A leucine at the very end of the target chain, just beyond a helix, lay against the framework of the starting nanobody. The target was the bacterial putative septation protein SpoVG. Every structure and outcome described here was computed, and none was tested experimentally.

Target sequence: MEVTEVKVFPVQEDRLKAYVTITFDHCFVVRDLKVISGNNGLFVAMPSKKRKDGTYRDMAHPLNNETRQMIESKVLEEYQKEIQKKL

Starting nanobody: EVQLVESGGGLVQPGGSLTLSCAASGSDFRILYMAWYRQAPGKKRELVAGILNSVVTSYMDSVKGRFTISRDNAKNSVYLQMNSLRAEDTAVYYCAAVDLGSPGYGGYWGQGTLVTVSS

Co-folded model of the target and the binder:
């Protein structure tokens, strides 16, 4: 399973830096990932919905650390191109 | 305000190596995007390499496999290891940063350090 496309939509907010859409194997799309500025650097949050009890549940997420790291690297590689435009 | 100071430039023979350093101050280094640009006389400034985290890097095609960007968060510094240098690598090299912790920000630039690869 490969990430075959990443679309990054930058925003002008404090901690939220971008919305992200990813495509797997040219045939499956996941929307509403986010690039977020945390206290220890940037990270990628999975799409989630707020439940009635106030907690959040991921609507899509990796099942292992290898897949999570691969998705995060691909997203941040593409986000880096948006950062470069500010220079 | 971010301040950037480059060092390590000089004269080197073709095929030689140099390490450039850039010390950053005035902001949380961990949330800085860091990059190296270069500008040869009479040419446009071009991105050489960038680093977002210690793992997320980018390189221009002509330097892939020869140059390595890295960062040391404990020293608030970014480095460019330049190997197999060629005459076309002769340029003023600039350290650049974007502070990702603040909305509505522009880029920051160092003063530049000259690298000359003798023909």
């Amino acid at each position: 399973m490969e990430v075959t496309e990443v679309k990054v939509f930058p925003v002008q907010e404090d901690r939220l830096k971008a919305y992200v859409t990813i495509t797997f194997d040219h045939c499956f799309v996941v929307r509403d990932l986010k690039v977020i500025s945390g206290n220890n650097g940037l990270f990628v949050a999975m799409p989630s919905k707020k439940r009635k009890d106030g907690t959040y549940r991921d609507m899509a997420h990796p099942l292992n650390n290898e897949t999570r790291q691969m998705i995060e690297s691909k997203v941040l590689e593409e986000y880096q191109k948006e950062i470069q435009k500010k220079l | 305000e971010v301040q950037l100071v480059e060092s390590g430039g000089g004269l080197v023979q073709p095929g030689g190596s140099l390490t450039l350093s850039c010390a950053a101050s005035g902001s949380d280094f961990r949330i800085l995007y860091m990059a190296w640009y270069r500008q040869a006389p009479g040419k446009k400034r071009e991105l050489v390499a960038g680093i977002l985290n210690s793992v997320v890097t980018s390189y221009m095609d002509s330097v892939k496999g020869r140059f390595t960007i890295s960062r040391d968060n404990a020293k608030n510094s970014v480095y460019l290891q330049m190997n197999s240098l060629r005459a076309e690598d002769t340029a003023v090299y600039y350290c650049a940063a974007v502070d990702l912790g603040s909305p509505g920000y522009g880029g920051y630039w160092g003063q530049g350090t000259l690298v000359t690869v003798s023909s």

Numbering runs sequentially along each chain and follows no antibody scheme. That leucine, target L87, was surrounded by binder Y37, A96, V98 and W109. CDR1 and CDR2 covered the preceding helix, while CDR3 also reached K17 and L42 on the target's strands.

## Design 1: I51V

Per the model, I51V probably left recognition of the target intact, and the starting design remained the current lead. In CDR2, I51 had hydrogen-bonded to target Q80 through its backbone. Valine only grazed Q80, so that bond apparently contributed little.

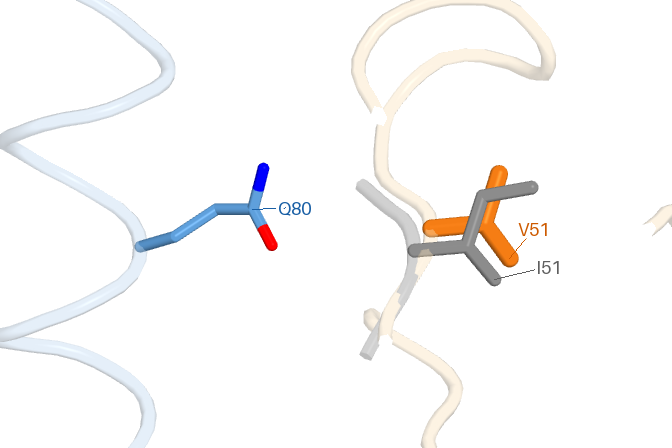
I51V beside target Q80, with the old side chain gray, the new one orange and target residues blue. The close-ups each come from a single predicted structure, whose polar contacts are dashed; a bond that most other predictions lack is treated as absent in the text.

## Design 2: P103R

The prediction for P103R was enhanced affinity, and the change was carried forward. The CDR3 proline had made no consistent contact, whereas arginine lay against Q12 and E13 in an acidic target loop, a natural setting for a positive charge. The backbone of binder S102 also gained a hydrogen bond to target K17, perhaps because removing proline let CDR3 adjust.

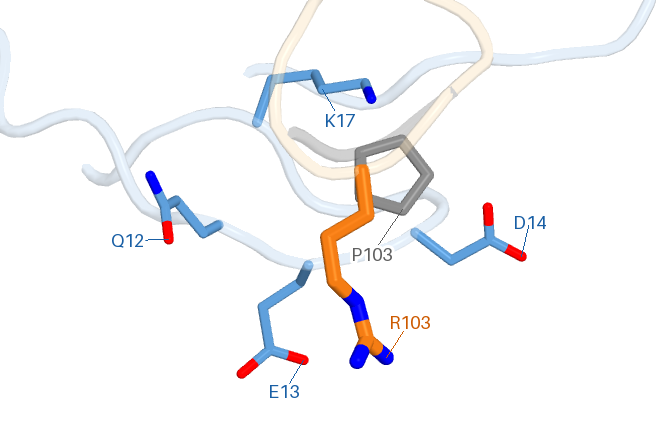
P103R with target Q12, E13, D14 and K17.

## Design 3: Y105L

Given Y105L, the binder was expected to bind better, and this became the current lead. The CDR3 tyrosine had rested against target K17, Y79 and K86 and hydrogen-bonded to Y79. Leucine kept only the two lysines. It may have fitted their aliphatic stems more comfortably, although the contacts alone did not explain the gain.

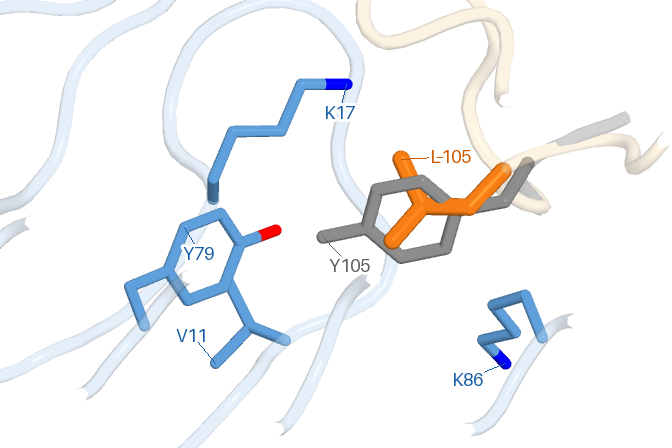
Y105L with target V11, K17, Y79 and K86.

## Design 4: A96M

According to the model, A96M probably impaired recognition severely, and alanine stayed. At the base of CDR3, A96 had sat directly against target L87. The methionine variant could not be placed reliably on the target, so its contacts were unknown. The longer side chain plausibly took up space that L87 needed.

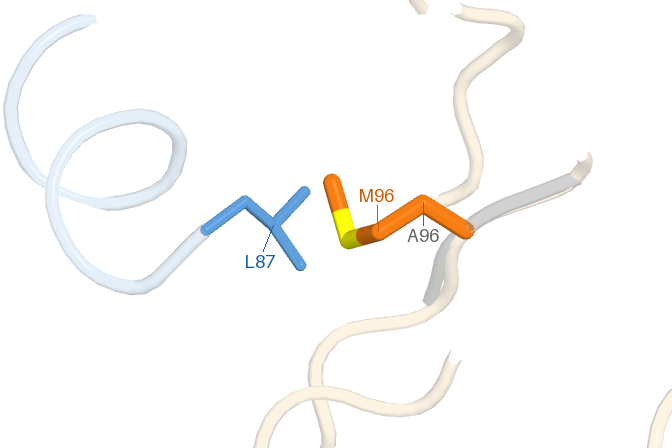
A96M laid onto the earlier design's pose, beside target L87.

## Design 5: R103G

R103G was predicted to reduce affinity and was dropped. In the current lead, binder R103 formed a salt bridge with target D14 as well as packing against Q12 and E13. Glycine merely skimmed that loop, and binder L105 lost contact with target K17. Flexibility alone was apparently no substitute for the arginine side chain.

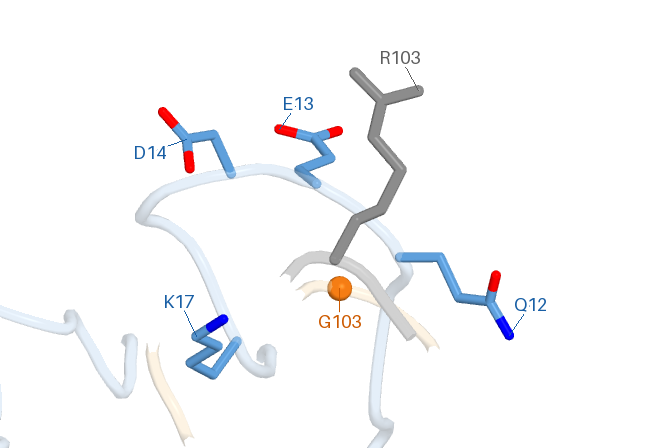
R103G with target Q12, E13, D14 and K17.

## Design 6: Y33S

With Y33S, the binder was expected to bind far worse, so tyrosine was retained. From CDR1, Y33 had spread across Q80, I83 and Q84 of the target helix and hydrogen-bonded to both glutamines. Serine managed only a faint contact with I83. It still offered a hydroxyl, but presumably lacked both the reach and the packing surface of the ring.

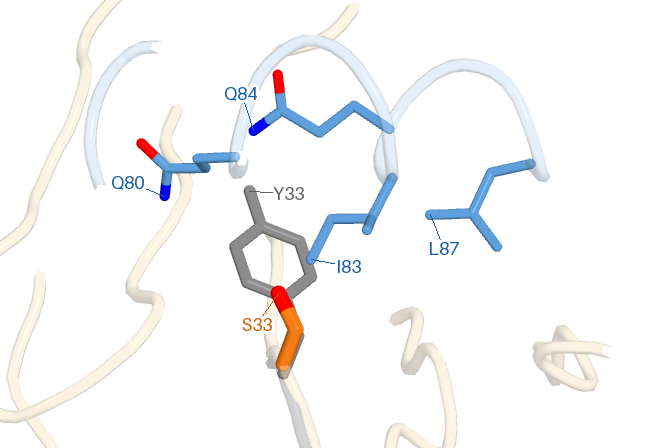
Y33S with target Q80, I83, Q84 and L87.

## Design 7: R30S

The model suggested that R30S left recognition about the same, and the current lead stood. In CDR1, R30 had hydrogen-bonded to target N40, while serine just brushed the loop from N39 to G41. Such a bond may be worth little when water can satisfy both partners instead.

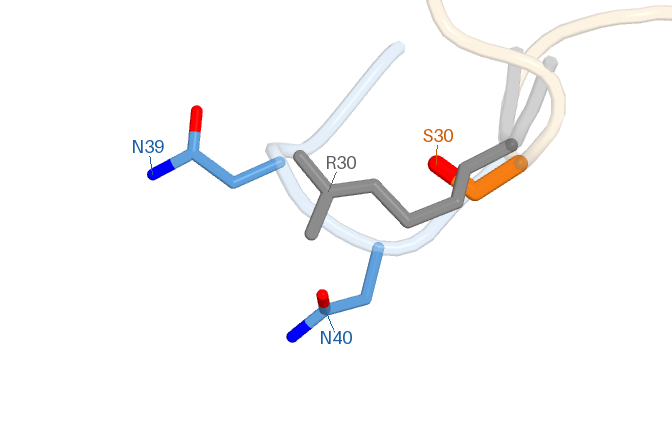
R30S beside target N39 and N40.

## Design 8: L100T

The computed effect of L100T was a large loss of affinity, and it was not kept. Threonine preserved this CDR3 position's backbone hydrogen bond to target K17 but lost the leucine's packing against target L42 and I83. It was probably too short and polar to span that hydrophobic patch between strand and helix.

Elsewhere, binder Y33 lost its hydrogen bond to target Q80, binder L47 left target Q84, and binder R30 switched from target N40 to the backbone of N39.

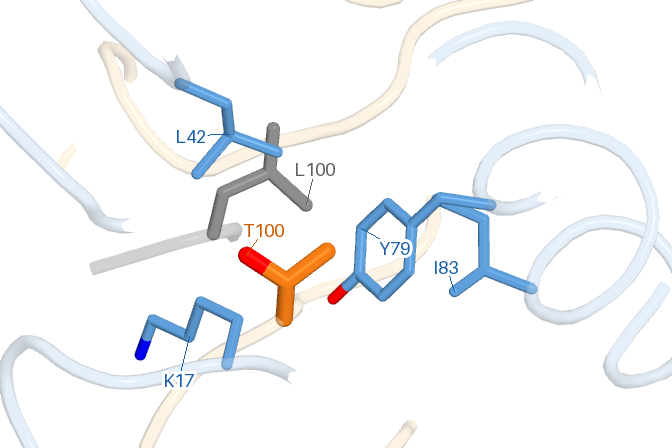
L100T with target K17, L42, Y79 and I83.

## Design 9: R103N

A binder carrying R103N was expected to bind worse, so arginine remained. Asparagine found a hydrogen bond to the backbone of target E13 but gave up the packing on Q12 and E13 and the salt bridge to D14. Binder L105 again lost target K17. Together with the glycine result, this suggested a preference for length, positive charge or both.

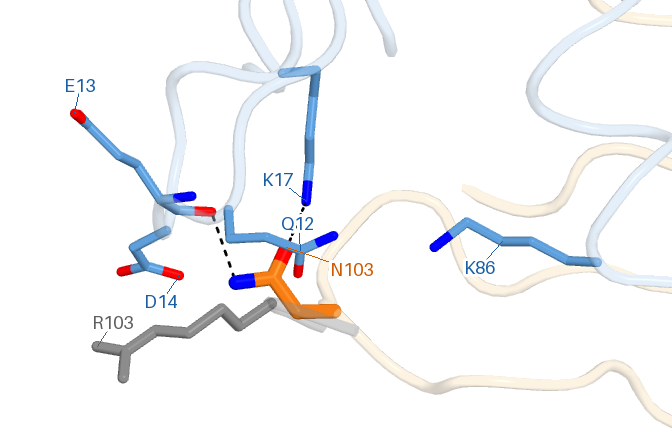
R103N with target Q12, E13, D14, K17 and K86.

## Design 10: G106K

Per the model, G106K probably enhanced recognition, and it joined P103R and Y105L in the current lead. Neither glycine nor lysine at this CDR3 position touched the target consistently, so the contacts offered no explanation. A less flexible loop or a longer-range electrostatic effect was conceivable.

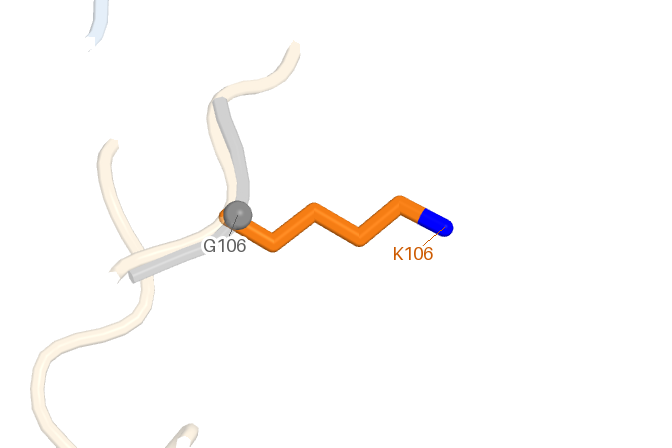
G106K, with no target residue close enough to be drawn.

## Design 11: G107K

The prediction for G107K was reduced affinity, and glycine stayed. This CDR3 glycine had scarcely met target K86 and L87. Lysine packed against both, while binder L105 lost target K17. The added contact may have come at the price of crowding the target's tail or putting a positive charge beside K86.

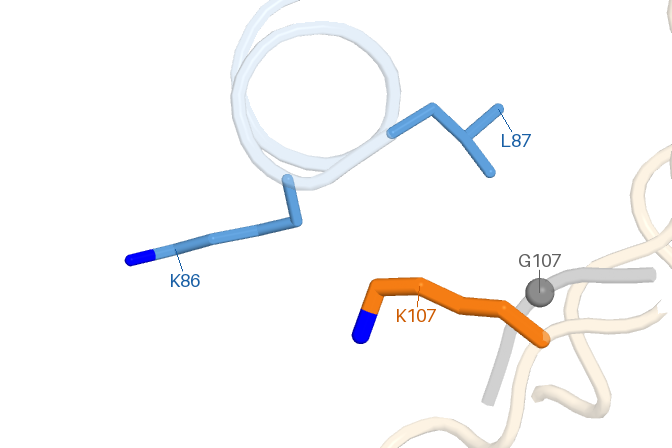
G107K beside target K86 and L87.

## Design 12: A96K

Given A96K, the binder was expected to bind far worse, and the change was discarded. Lysine still touched target L87, as alanine had, but binder Y37 no longer did. Binder Y33 also lost its hydrogen bond to target Q80 and its packing against Q84. Since uncharged methionine had also fared badly, bulk seemed the likeliest shared cause.

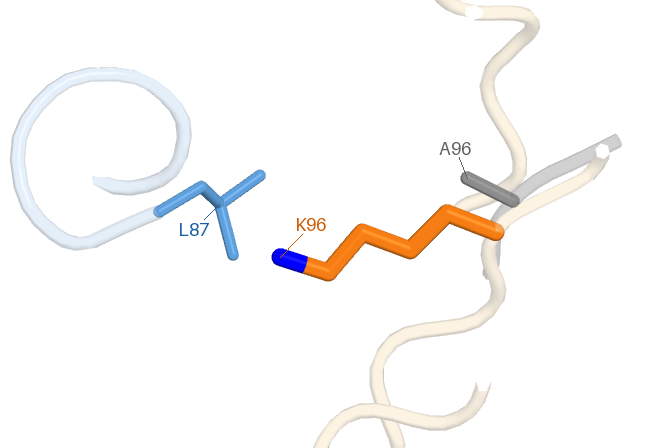
A96K beside target L87.

## Design 13: G101S

In the model, G101S probably made little difference to recognition, and it was not carried forward. Glycine and serine alike made only glancing contact with target D14, K17 and S37. This part of CDR3 seemed to have room for a small side chain without offering it a partner.

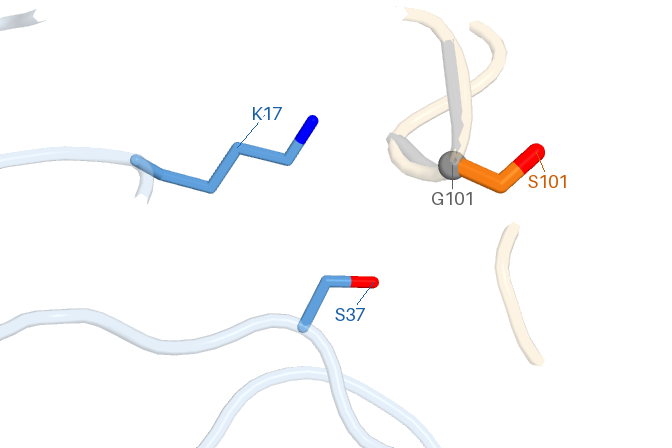
G101S beside target K17 and S37.

## Design 14: L105G

L105G was computed to lower affinity, so leucine was kept. Leucine had leaned on target K17 and K86, whereas glycine hardly reached K86. Binder G104 gained a backbone hydrogen bond to target K86 and binder L52 picked up target I83, but binder S58 lost its bond to target Q84. With leucine ahead of both tyrosine and glycine, a medium-sized hydrophobic side chain appeared to suit the position.

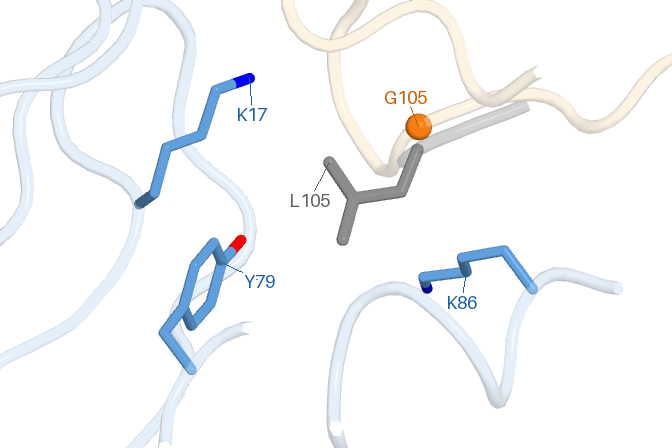
L105G with target K17, Y79 and K86.

## Design 15: G101R

With G101R, the binder was expected to bind about as well as before, leaving the current lead in place. Where glycine had only grazed the target, arginine packed against D14 and R15 and hydrogen-bonded to S37 and the backbone of G38. Those gains may have been offset by the nearby positive charge of target R15 and the lost contact between binder L105 and target K17.

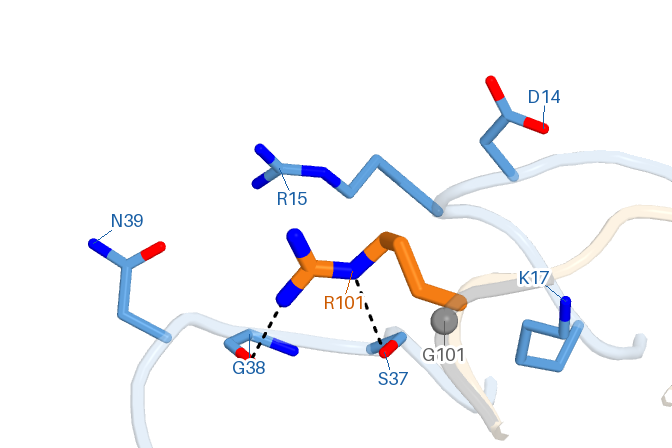
G101R with target D14, R15, K17, S37, G38 and N39.

## Design 16: I31L

Per the model, I31L probably left recognition intact, and isoleucine stayed. Both isomers packed from CDR1 against target G41, a contact that seemed indifferent to where the side chain branched.

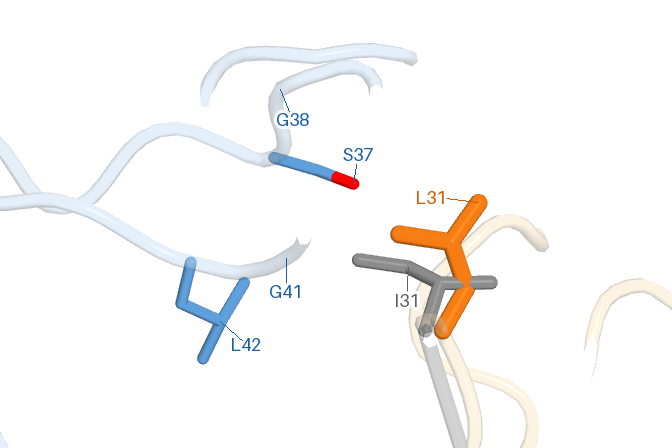
I31L with target S37, G38, G41 and L42.

## The best design

The best design combined P103R, Y105L and G106K, all in CDR3. It ranked far above the start in the predictions, and its interface was modelled with confidence.

Final nanobody: EVQLVESGGGLVQPGGSLTLSCAASGSDFRILYMAWYRQAPGKKRELVAGILNSVVTSYMDSVKGRFTISRDNAKNSVYLQMNSLRAEDTAVYYCAAVDLGSRGLKGYWGQGTLVTVSS

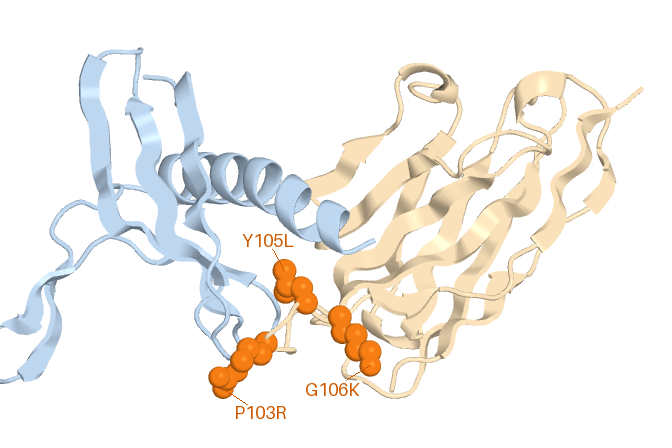
The whole final complex, with the target pale blue, the binder pale orange and the side chains that differ from the start as orange spheres.

## What SpoVG wanted from a binder

The predictions depended most on three of the binder positions tested. They favored tyrosine at 33 to cover and hydrogen-bond the target helix, leucine at 100 to bridge target L42 and I83, and a small alanine at 96 beside target L87. Around that core, they preferred a long, positive arginine at binder 103 facing the acidic loop, leucine at 105 against target K17 and K86, and lysine over glycine at 106, for reasons that remained unclear.

The changes tried at binder positions 30, 31, 51 and 101 made little predicted difference, even when they added hydrogen bonds. The model disfavored bulk at 96, short polar replacements at 33, 100 or 103, glycine at 103 or 105, and lysine at 107 beside the target's tail.